The target is the ribonuclease P protein component from a Rhodobiaceae bacterium.

Target sequence: MTTKQKEQKKTSKQQKIDKITKRSDYLRASKSKYSRSNSFIIQFYNRDDDLGPRYGVTATKKIGNAIKRNKAKRRIRNLVKDLLPKYGKNGYDYVFIAKENLINEDWEVLREESTSVLKDLKYE

Starting nanobody, numbered sequentially along the chain: EVQLQASGGGLVQAGGSLRLSCAASGSDVQFLIWAWYRQSPGKERELVAKSEQDSTYYADSVKGRFTISNDAAKNTVDLQMNSLKPEDTAVYYCNAEALLLLEGYVDEGDVWGQGTQVTVSS

Predicted complex (target, then binder):
Amino acid sequence: MTTKQKEQKKTSKQQKIDKITKRSDYLRASKSKYSRSNSFIIQFYNRDDDLGPRYGVTATKKIGNAIKRNKAKRRIRNLVKDLLPKYGKNGYDYVFIAKENLINEDWEVLREESTSVLKDLKYE
Amino acid sequence: EVQLQASGGGLVQAGGSLRLSCAASGSDVQFLIWAWYRQSPGKERELVAKSEQDSTYYADSVKGRFTISNDAAKNTVDLQMNSLKPEDTAVYYCNAEALLLLEGYVDEGDVWGQGTQVTVSS
């Protein structure tokens, strides 16, 4: 393997997925296709480029106070780190919106739910 | 703040057609589910048609005669009503389930429009 290929594989195995940082990109994703599950809503937008998947994380107001919202965001970030390198599609932005169920769900159940959602996304 | 405005009601002869339209106003919102409900005097409000992305639902009493459609770019939902019957006479309401994108979180909304009267004469 070339040095560049090793670094790309190493980066991919380290699960480095870029974050969506601009509010305009969140707004763009909010007008795109989505899928709903018990624990979250996922919006996915086709950037129509060859760059890797990116992610954004937010939470519904009904989740509760800031401590609960931060817990939910942390759980989603861990799901993203685990799952998007394998199931994320190049050229796509993924925005996860945490719902109330996400906070208290068993981790392995949440992980399986998230895997199923990502595998079943109906792209264009 | 999200507001819905329904229009297109009126008086029509049996067998005729009407097109209801519902326009949403508001910024930084995603509409998940659009619905049309109707309510006749003395009866409970009933679901007529519902649209979520590529999925649609119709009440049995209107299936084949009514068509729900939406335009995500314009934030509108329409109800095309064909082969109207006197029993379709009701006040029609549009409804939307929406996500409002705020700083640092999302607020969920169940939004209703004002009703528009549809009257189908014999």

All structures and binding changes described here are computed predictions, not experimental observations.

## Variant 1: Q53R

In the nanobody's CDR2, Gln53 packed against the target's strand residue Tyr34 and hydrogen-bonded to its backbone. Predicted affinity decreased with Q53R, and the starting design remained the template. The variant could not be placed reliably on the target, so its contacts are unknown. A long, positively charged side chain may be a poor substitute for a neutral amide beside the target's Lys33.

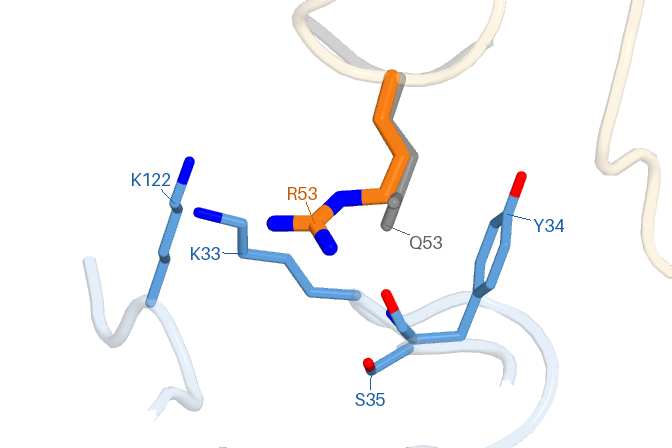
Q53R laid onto the earlier design's pose near target Lys33, Tyr34, Ser35 and Lys122, with the old side chain gray, the new one orange and target residues blue. The close-ups each come from a single predicted structure, whose polar contacts are dashed; some don't hold up in repeat predictions, and the text doesn't count them.

## Variant 2: D28Y+L32W

Both mutations lay in CDR1. Asp28 formed a salt bridge with Arg23 and rested on Leu27 in a target helix, while Leu32 packed on the target's Tyr34 and hydrogen-bonded to it through its own backbone. The pair came out behind in the prediction. Again no dependable pose emerged; the aromatic rings may have crowded the interface, but neither can be blamed individually.

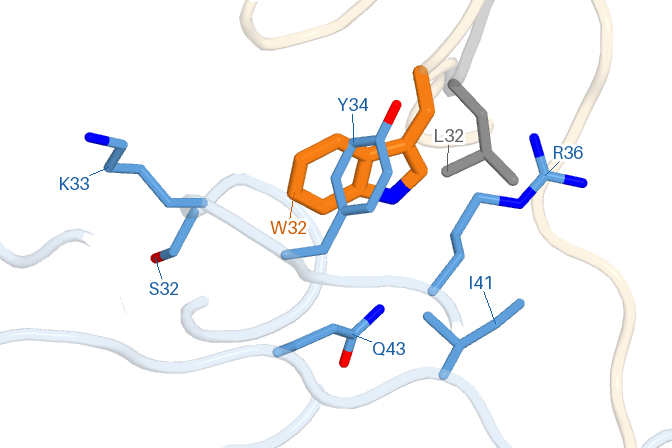
L32W laid onto the earlier design's pose, with target residues including Tyr34, Arg36, Ile41 and Gln43.

## Variant 3: Q53G

This mutation removed the side chain with which Gln53 lay against the target's Tyr34 and bonded to its backbone. Predicted affinity fell, and the binding mode was too uncertain to interpret. Since glycine adds neither bulk nor charge, the result suggests that the glutamine itself contributed something useful.

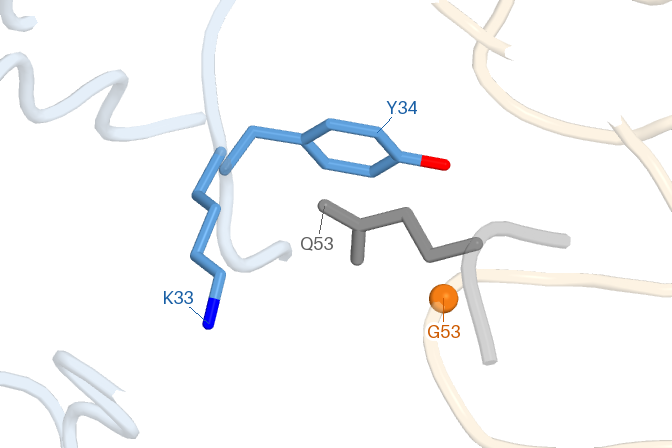
Q53G beside target Lys33 and Tyr34.

## Variant 4: L32I

Leu32, packed and backbone-bonded to the target's Tyr34, was exchanged for its isomer. Predicted affinity was essentially unchanged, and the template was kept. Ile32 preserved both interactions and also reached the target's Arg36, while the nanobody's Gln30 lost a hydrogen bond to the backbone of target Ser32. An aliphatic side chain of the same size apparently served equally well.

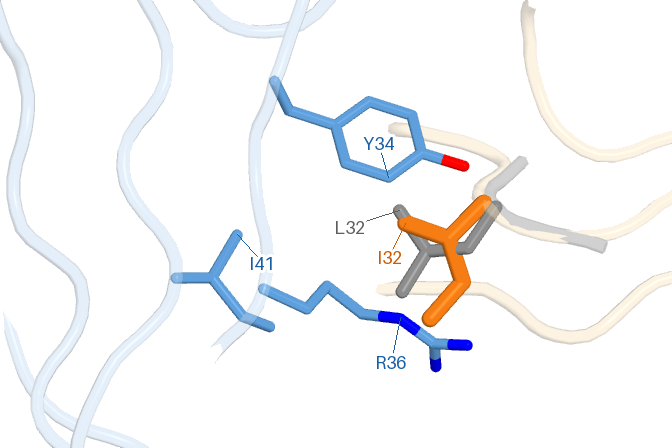
L32I with target Tyr34, Arg36 and Ile41.

## Variant 5: G109K

Gly109, in CDR3, had no lasting contact with the target. G109K increased predicted affinity by a large margin and became the template. Lys109 made no lasting contact either, so the contacts do not explain the gain. Charge attraction is an unlikely cause on a target so rich in lysine and arginine; replacing a flexible glycine may instead have steadied the loop.

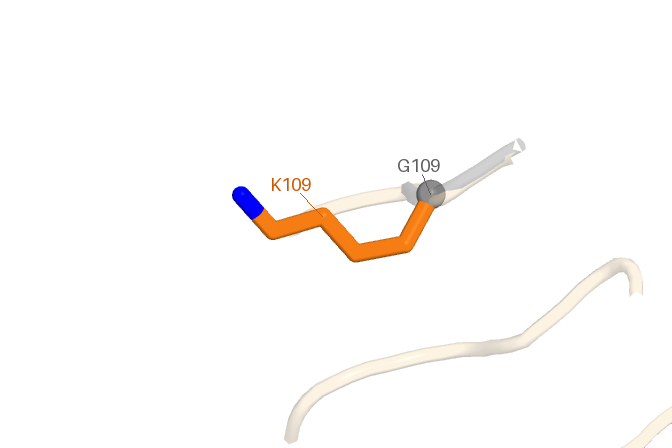
G109K, with no target residue near enough to be drawn.

## Variant 6: F31V

Phe31 sat between the CDR1 contact residues Gln30 and Leu32 without engaging the target steadily itself. The valine variant came out ahead in the prediction, giving a new template with G109K+F31V. Val31 also stayed off the interface. Any benefit was presumably indirect, perhaps because a smaller side chain let CDR1 settle more comfortably.

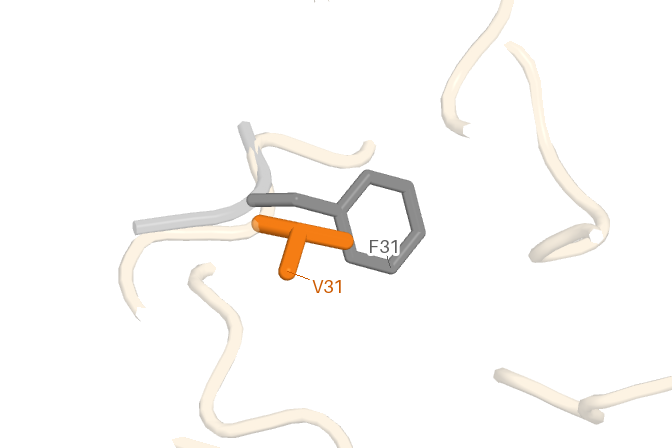
F31V, with no target residue within drawing range.

## Variant 7: Q30Y

The nanobody's Gln30 packed on the target's Ser30 and hydrogen-bonded both to that residue's backbone and to target Gln43. With tyrosine there, predicted affinity dropped sharply. Tyr30 lay against target Ser30 and Lys31 but made neither hydrogen bond. A flexible amide can donate and accept at once, which probably let glutamine link helix and strand in a way the rigid ring could not.

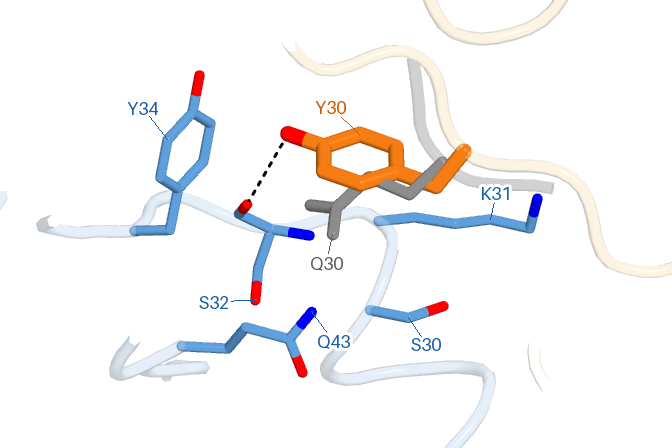
Q30Y with target Ser30, Lys31, Ser32, Tyr34 and Gln43.

## Variant 8: Q53G

Glycine was tried again at position 53, now on the template carrying G109K+F31V, where Gln53 still packed on the target's Tyr34 and bonded to its backbone. The variant finished far behind in the prediction. Gly53 made a hydrogen bond to Tyr34 through its own backbone, but the packing was gone, and neighboring Glu52 lost both its hydrogen bond and its packing with that tyrosine. Gln53 therefore seemed to help position Glu52 as well as making contacts of its own.

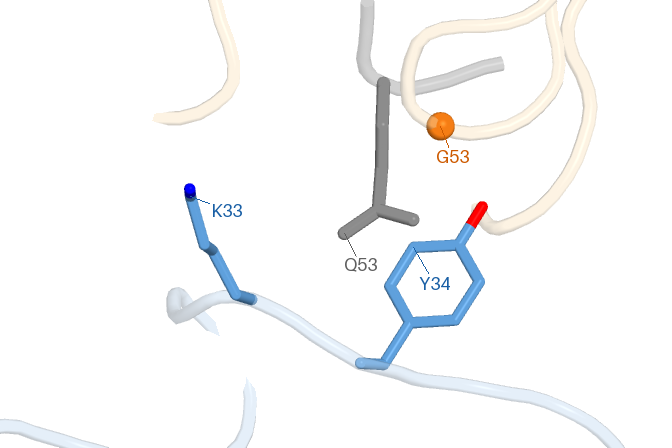
Q53G on the updated template, beside target Lys33 and Tyr34.

## Variant 9: D28E

This mutation lengthened Asp28, which paired with the target's Arg23 and packed on Leu27, by a methylene group. Predicted affinity held about level, and the mutation was not adopted. Glu28 kept the salt bridge and the packing. The flexible arginine could probably accommodate an acid of either length.

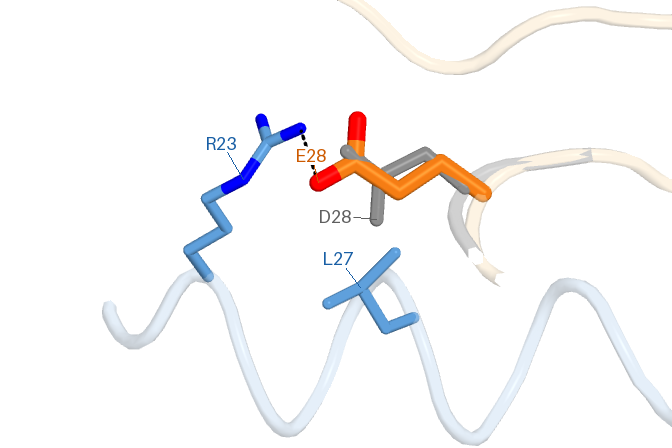
D28E with target Arg23 and Leu27.

## Variant 10: S27W+D28M

The nanobody's Ser27 had no steady partner, whereas Asp28 engaged the target's Arg23 and Leu27. Together the mutations decreased predicted affinity. Trp27 found no steady contact, and Met28 kept the packing on target Leu27 without the salt bridge. In CDR3, Leu101 shifted its packing from target Tyr26 to Ser30. The lost charge, the added bulk or that shift could each have contributed.

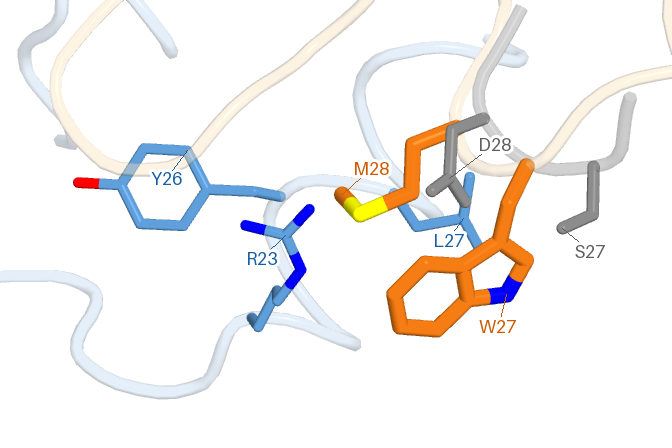
S27W+D28M with target Arg23, Tyr26 and Leu27.

## Variant 11: L102G+E103R

In the template, the CDR3 residues Leu102 and Glu103 only grazed the target's Arg23, although Glu103 had formed a salt bridge with it in the starting design. The prediction showed no real difference, so the template stood. Gly102 gained a backbone hydrogen bond to Arg23, and Arg103 remained at its fringe. Tolerance of a charge reversal suggests that position 103 mattered little here, although the mutations could have offset each other.

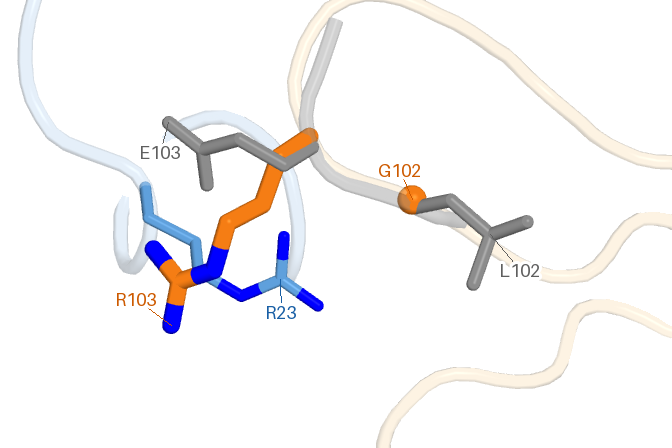
L102G+E103R beside target Arg23.

## Variant 12: D107Q

Asp107 in CDR3 made only glancing contact with the target's Lys61. Replacing it with a neutral amide left predicted affinity about where it was, and the mutation was set aside. Gln107 packed against Lys61, which may have compensated for a weak charge attraction, or neither interaction may have counted for much.

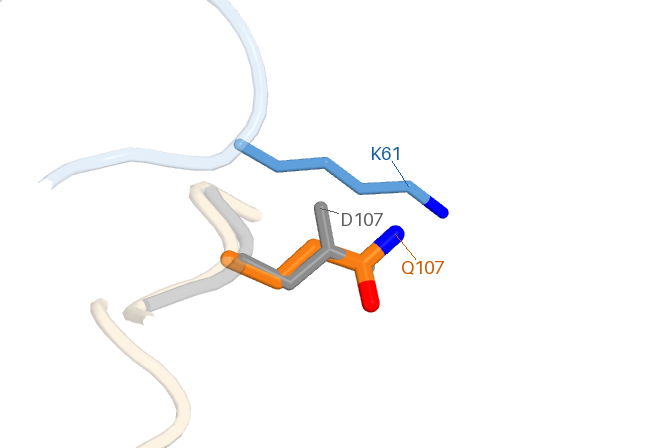
D107Q beside target Lys61.

## Variant 13: L32V+I33Y

Leu32 held the target's Tyr34 through packing and a backbone hydrogen bond, and the nanobody's Ile33 just brushed target Arg36. A large decrease in predicted affinity followed the double mutation. No trustworthy pose was obtained. Shortening one side chain while enlarging the next may have distorted this end of CDR1, but their effects cannot be separated.

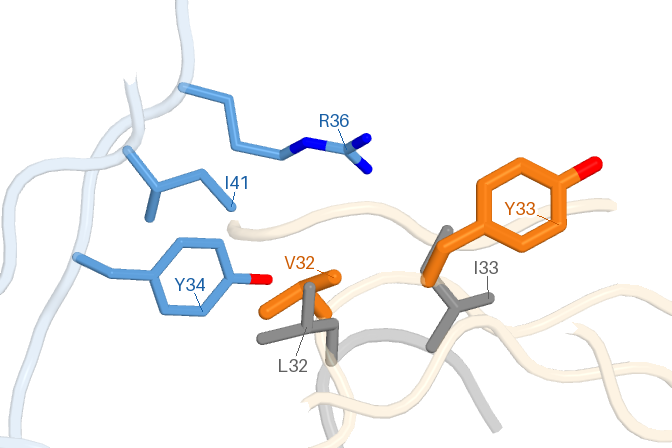
L32V+I33Y with target Tyr34, Arg36 and Ile41.

## Variant 14: L32Y

Here an aromatic ring alone replaced Leu32 against the target's Tyr34. The variant came out behind the template in the prediction. Tyr32 kept the backbone hydrogen bond and packed on target Tyr34 and Arg36, much as isoleucine had, so the contacts do not account for the decrease. The site may favor a leucine-sized aliphatic group, consistent with the earlier pairs containing tryptophan or valine.

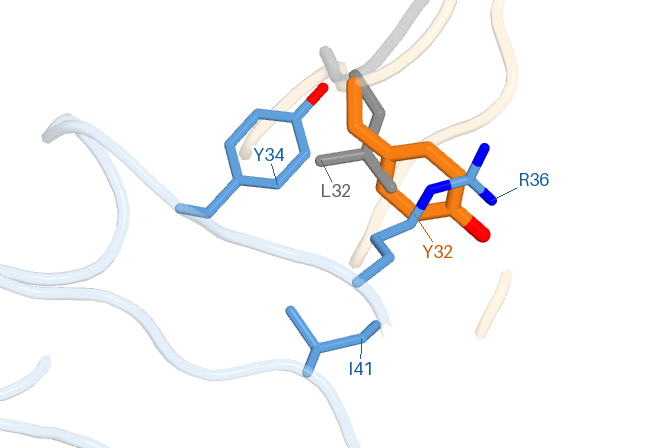
L32Y with target Tyr34, Arg36 and Ile41.

## Variant 15: S27Q+Q53M

The nanobody's Ser27 lacked a steady contact, while Gln53 packed on the target's Tyr34 and bonded to its backbone. Predicted affinity decreased steeply. Gln27 only skimmed target Leu27 and Lys31. Met53 packed on target Lys33 and Tyr34 but lacked the hydrogen bond, and Glu52 lost its own bond to Tyr34. This fits a need for the amide at position 53, although S27Q may share responsibility.

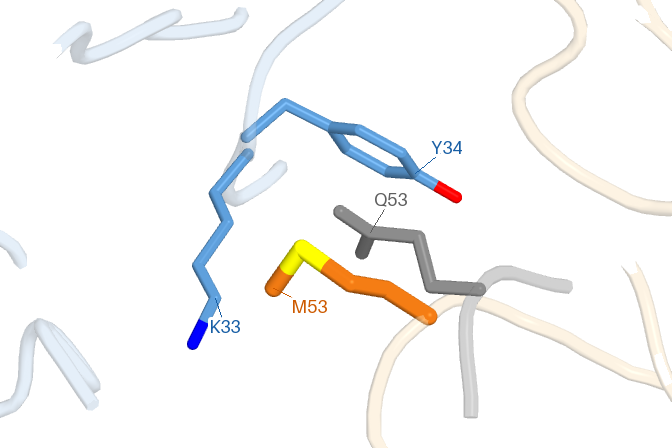
Q53M beside target Lys33 and Tyr34.

## Variant 16: E52D

Glu52 in CDR2 hydrogen-bonded to the target's Tyr34, packed against it and formed a salt bridge with Arg36. Shortening it to aspartate lowered predicted affinity. Asp52 was left with only a faint contact to Tyr34. The nanobody's Leu32 gained packing on Arg36 and its Glu97 gained a salt bridge there, evidently without making up the loss. With charge unchanged, reach was the likely problem.

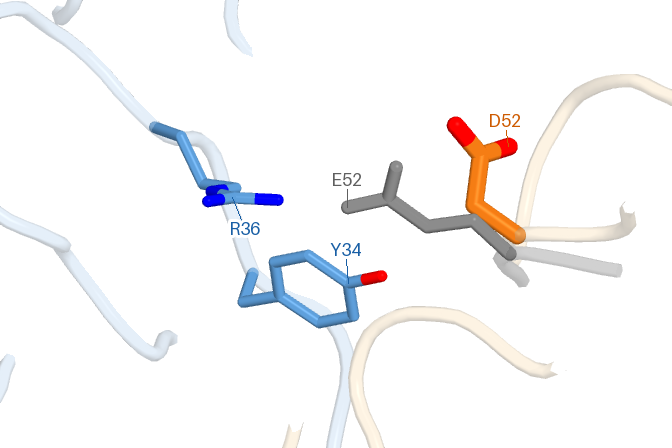
E52D with target Tyr34 and Arg36.

## Variant 17: D28G+G104L

Asp28 still paired with the target's Arg23 and packed on Leu27, and Gly104 in CDR3 lightly touched target Thr58, Arg69 and Lys73. Predicted affinity increased, and both mutations entered the template. Gly28 gave up the salt bridge and scarcely reached Leu27, while Leu104 had the same marginal contacts as the glycine. The contacts offer no explanation, and neither mutation can take sole credit. Loop shape may have improved; in any case, the salt bridge was dispensable in this combination.

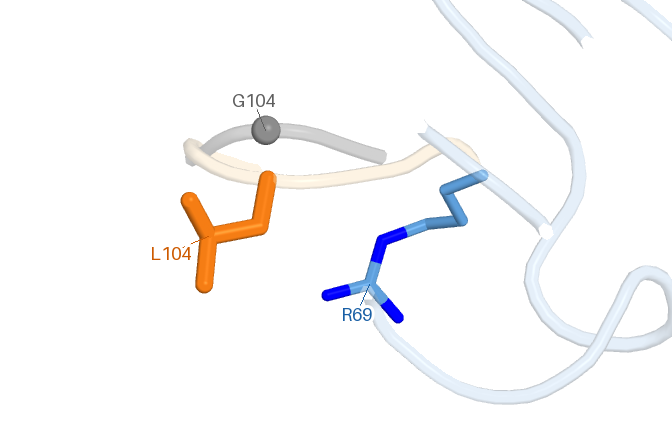
G104L beside target Arg69.

## Variant 18: L32V+E108A

Leu32 packed and backbone-bonded to the target's Tyr34, and Glu108 in CDR3 rested on the target's loop residue Thr60. The pair fell far behind in the prediction. Val32 retained its Tyr34 interactions and reached Arg36, but Ala108 had no steady contact, and Glu52 lost its hydrogen bond and packing with Tyr34. Valine at position 32 had now featured in two large predicted decreases, which makes it suspect, although it was never tested alone.

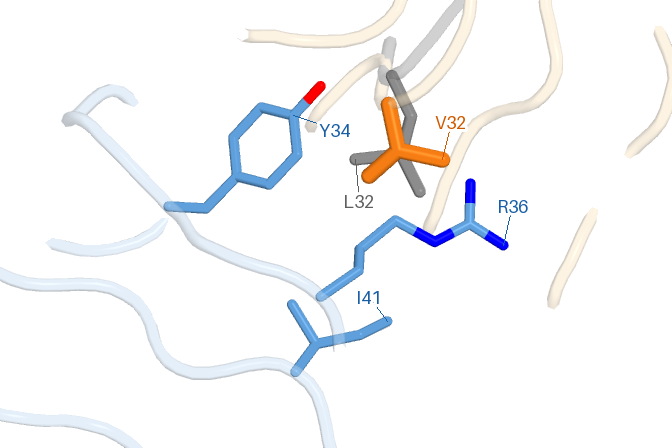
L32V with target Tyr34, Arg36 and Ile41.

## What the predictions favor on this target

The best design was variant 17, carrying D28G+F31V+G104L+G109K. It came out far ahead of the starting nanobody in the prediction, and its interface was modelled with confidence.

Final sequence: EVQLQASGGGLVQAGGSLRLSCAASGSGVQVLIWAWYRQSPGKERELVAKSEQDSTYYADSVKGRFTISNDAAKNTVDLQMNSLKPEDTAVYYCNAEALLLLELYVDEKDVWGQGTQVTVSS

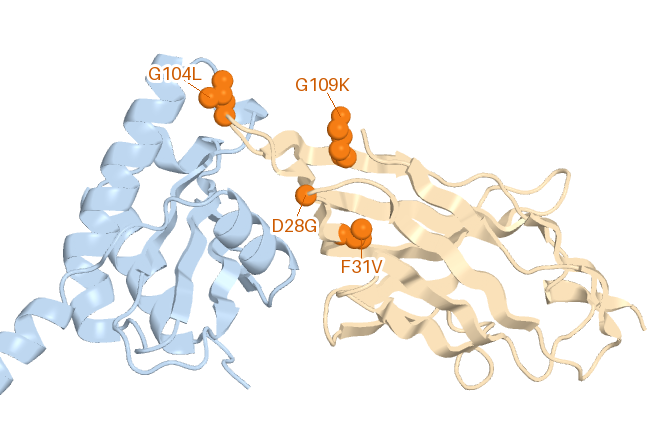
The final complex, with the target pale blue, the nanobody pale orange and side chains that differ from the start shown as orange spheres.

The predictions favored preserving the nanobody residues around the target's Tyr34. These were a leucine-sized aliphatic residue at position 32, a glutamate at 52 long enough to reach both Tyr34 and Arg36, and a glutamine at 53 to bond with the target backbone. Nearby, glutamine was preferred over tyrosine at position 30, where it hydrogen-bonded to target Gln43 and the backbones of Ser30 and Ser32.

CDR3 supplied the rest of the final interface. Leu99 packed on target Ile41, and Leu101 on Tyr26 and Leu27, with its backbone bonded to Arg23. Tyr105 lay against target Lys61 and Arg69, Val106 packed on Ile97 and paired backbone to backbone with Ala59 and Lys61, and Glu108 rested on Thr60. These largely hydrophobic and backbone contacts are reasonable to keep, although only Glu108 was mutated, and only in a pair.

The predicted gains came from loop positions with little or no target contact in the final design: Val31, Lys109, and Gly28 together with Leu104. Acidic residues at 28, 103 and 107 were not essential, despite the basic target. The predictions argued against aromatic residues at 30 or 32, a shorter acid at 52, replacing Gln53 and, less certainly, valine at 32. Above all, they disfavored changes that pulled the nanobody's Glu52 away from the target's Tyr34.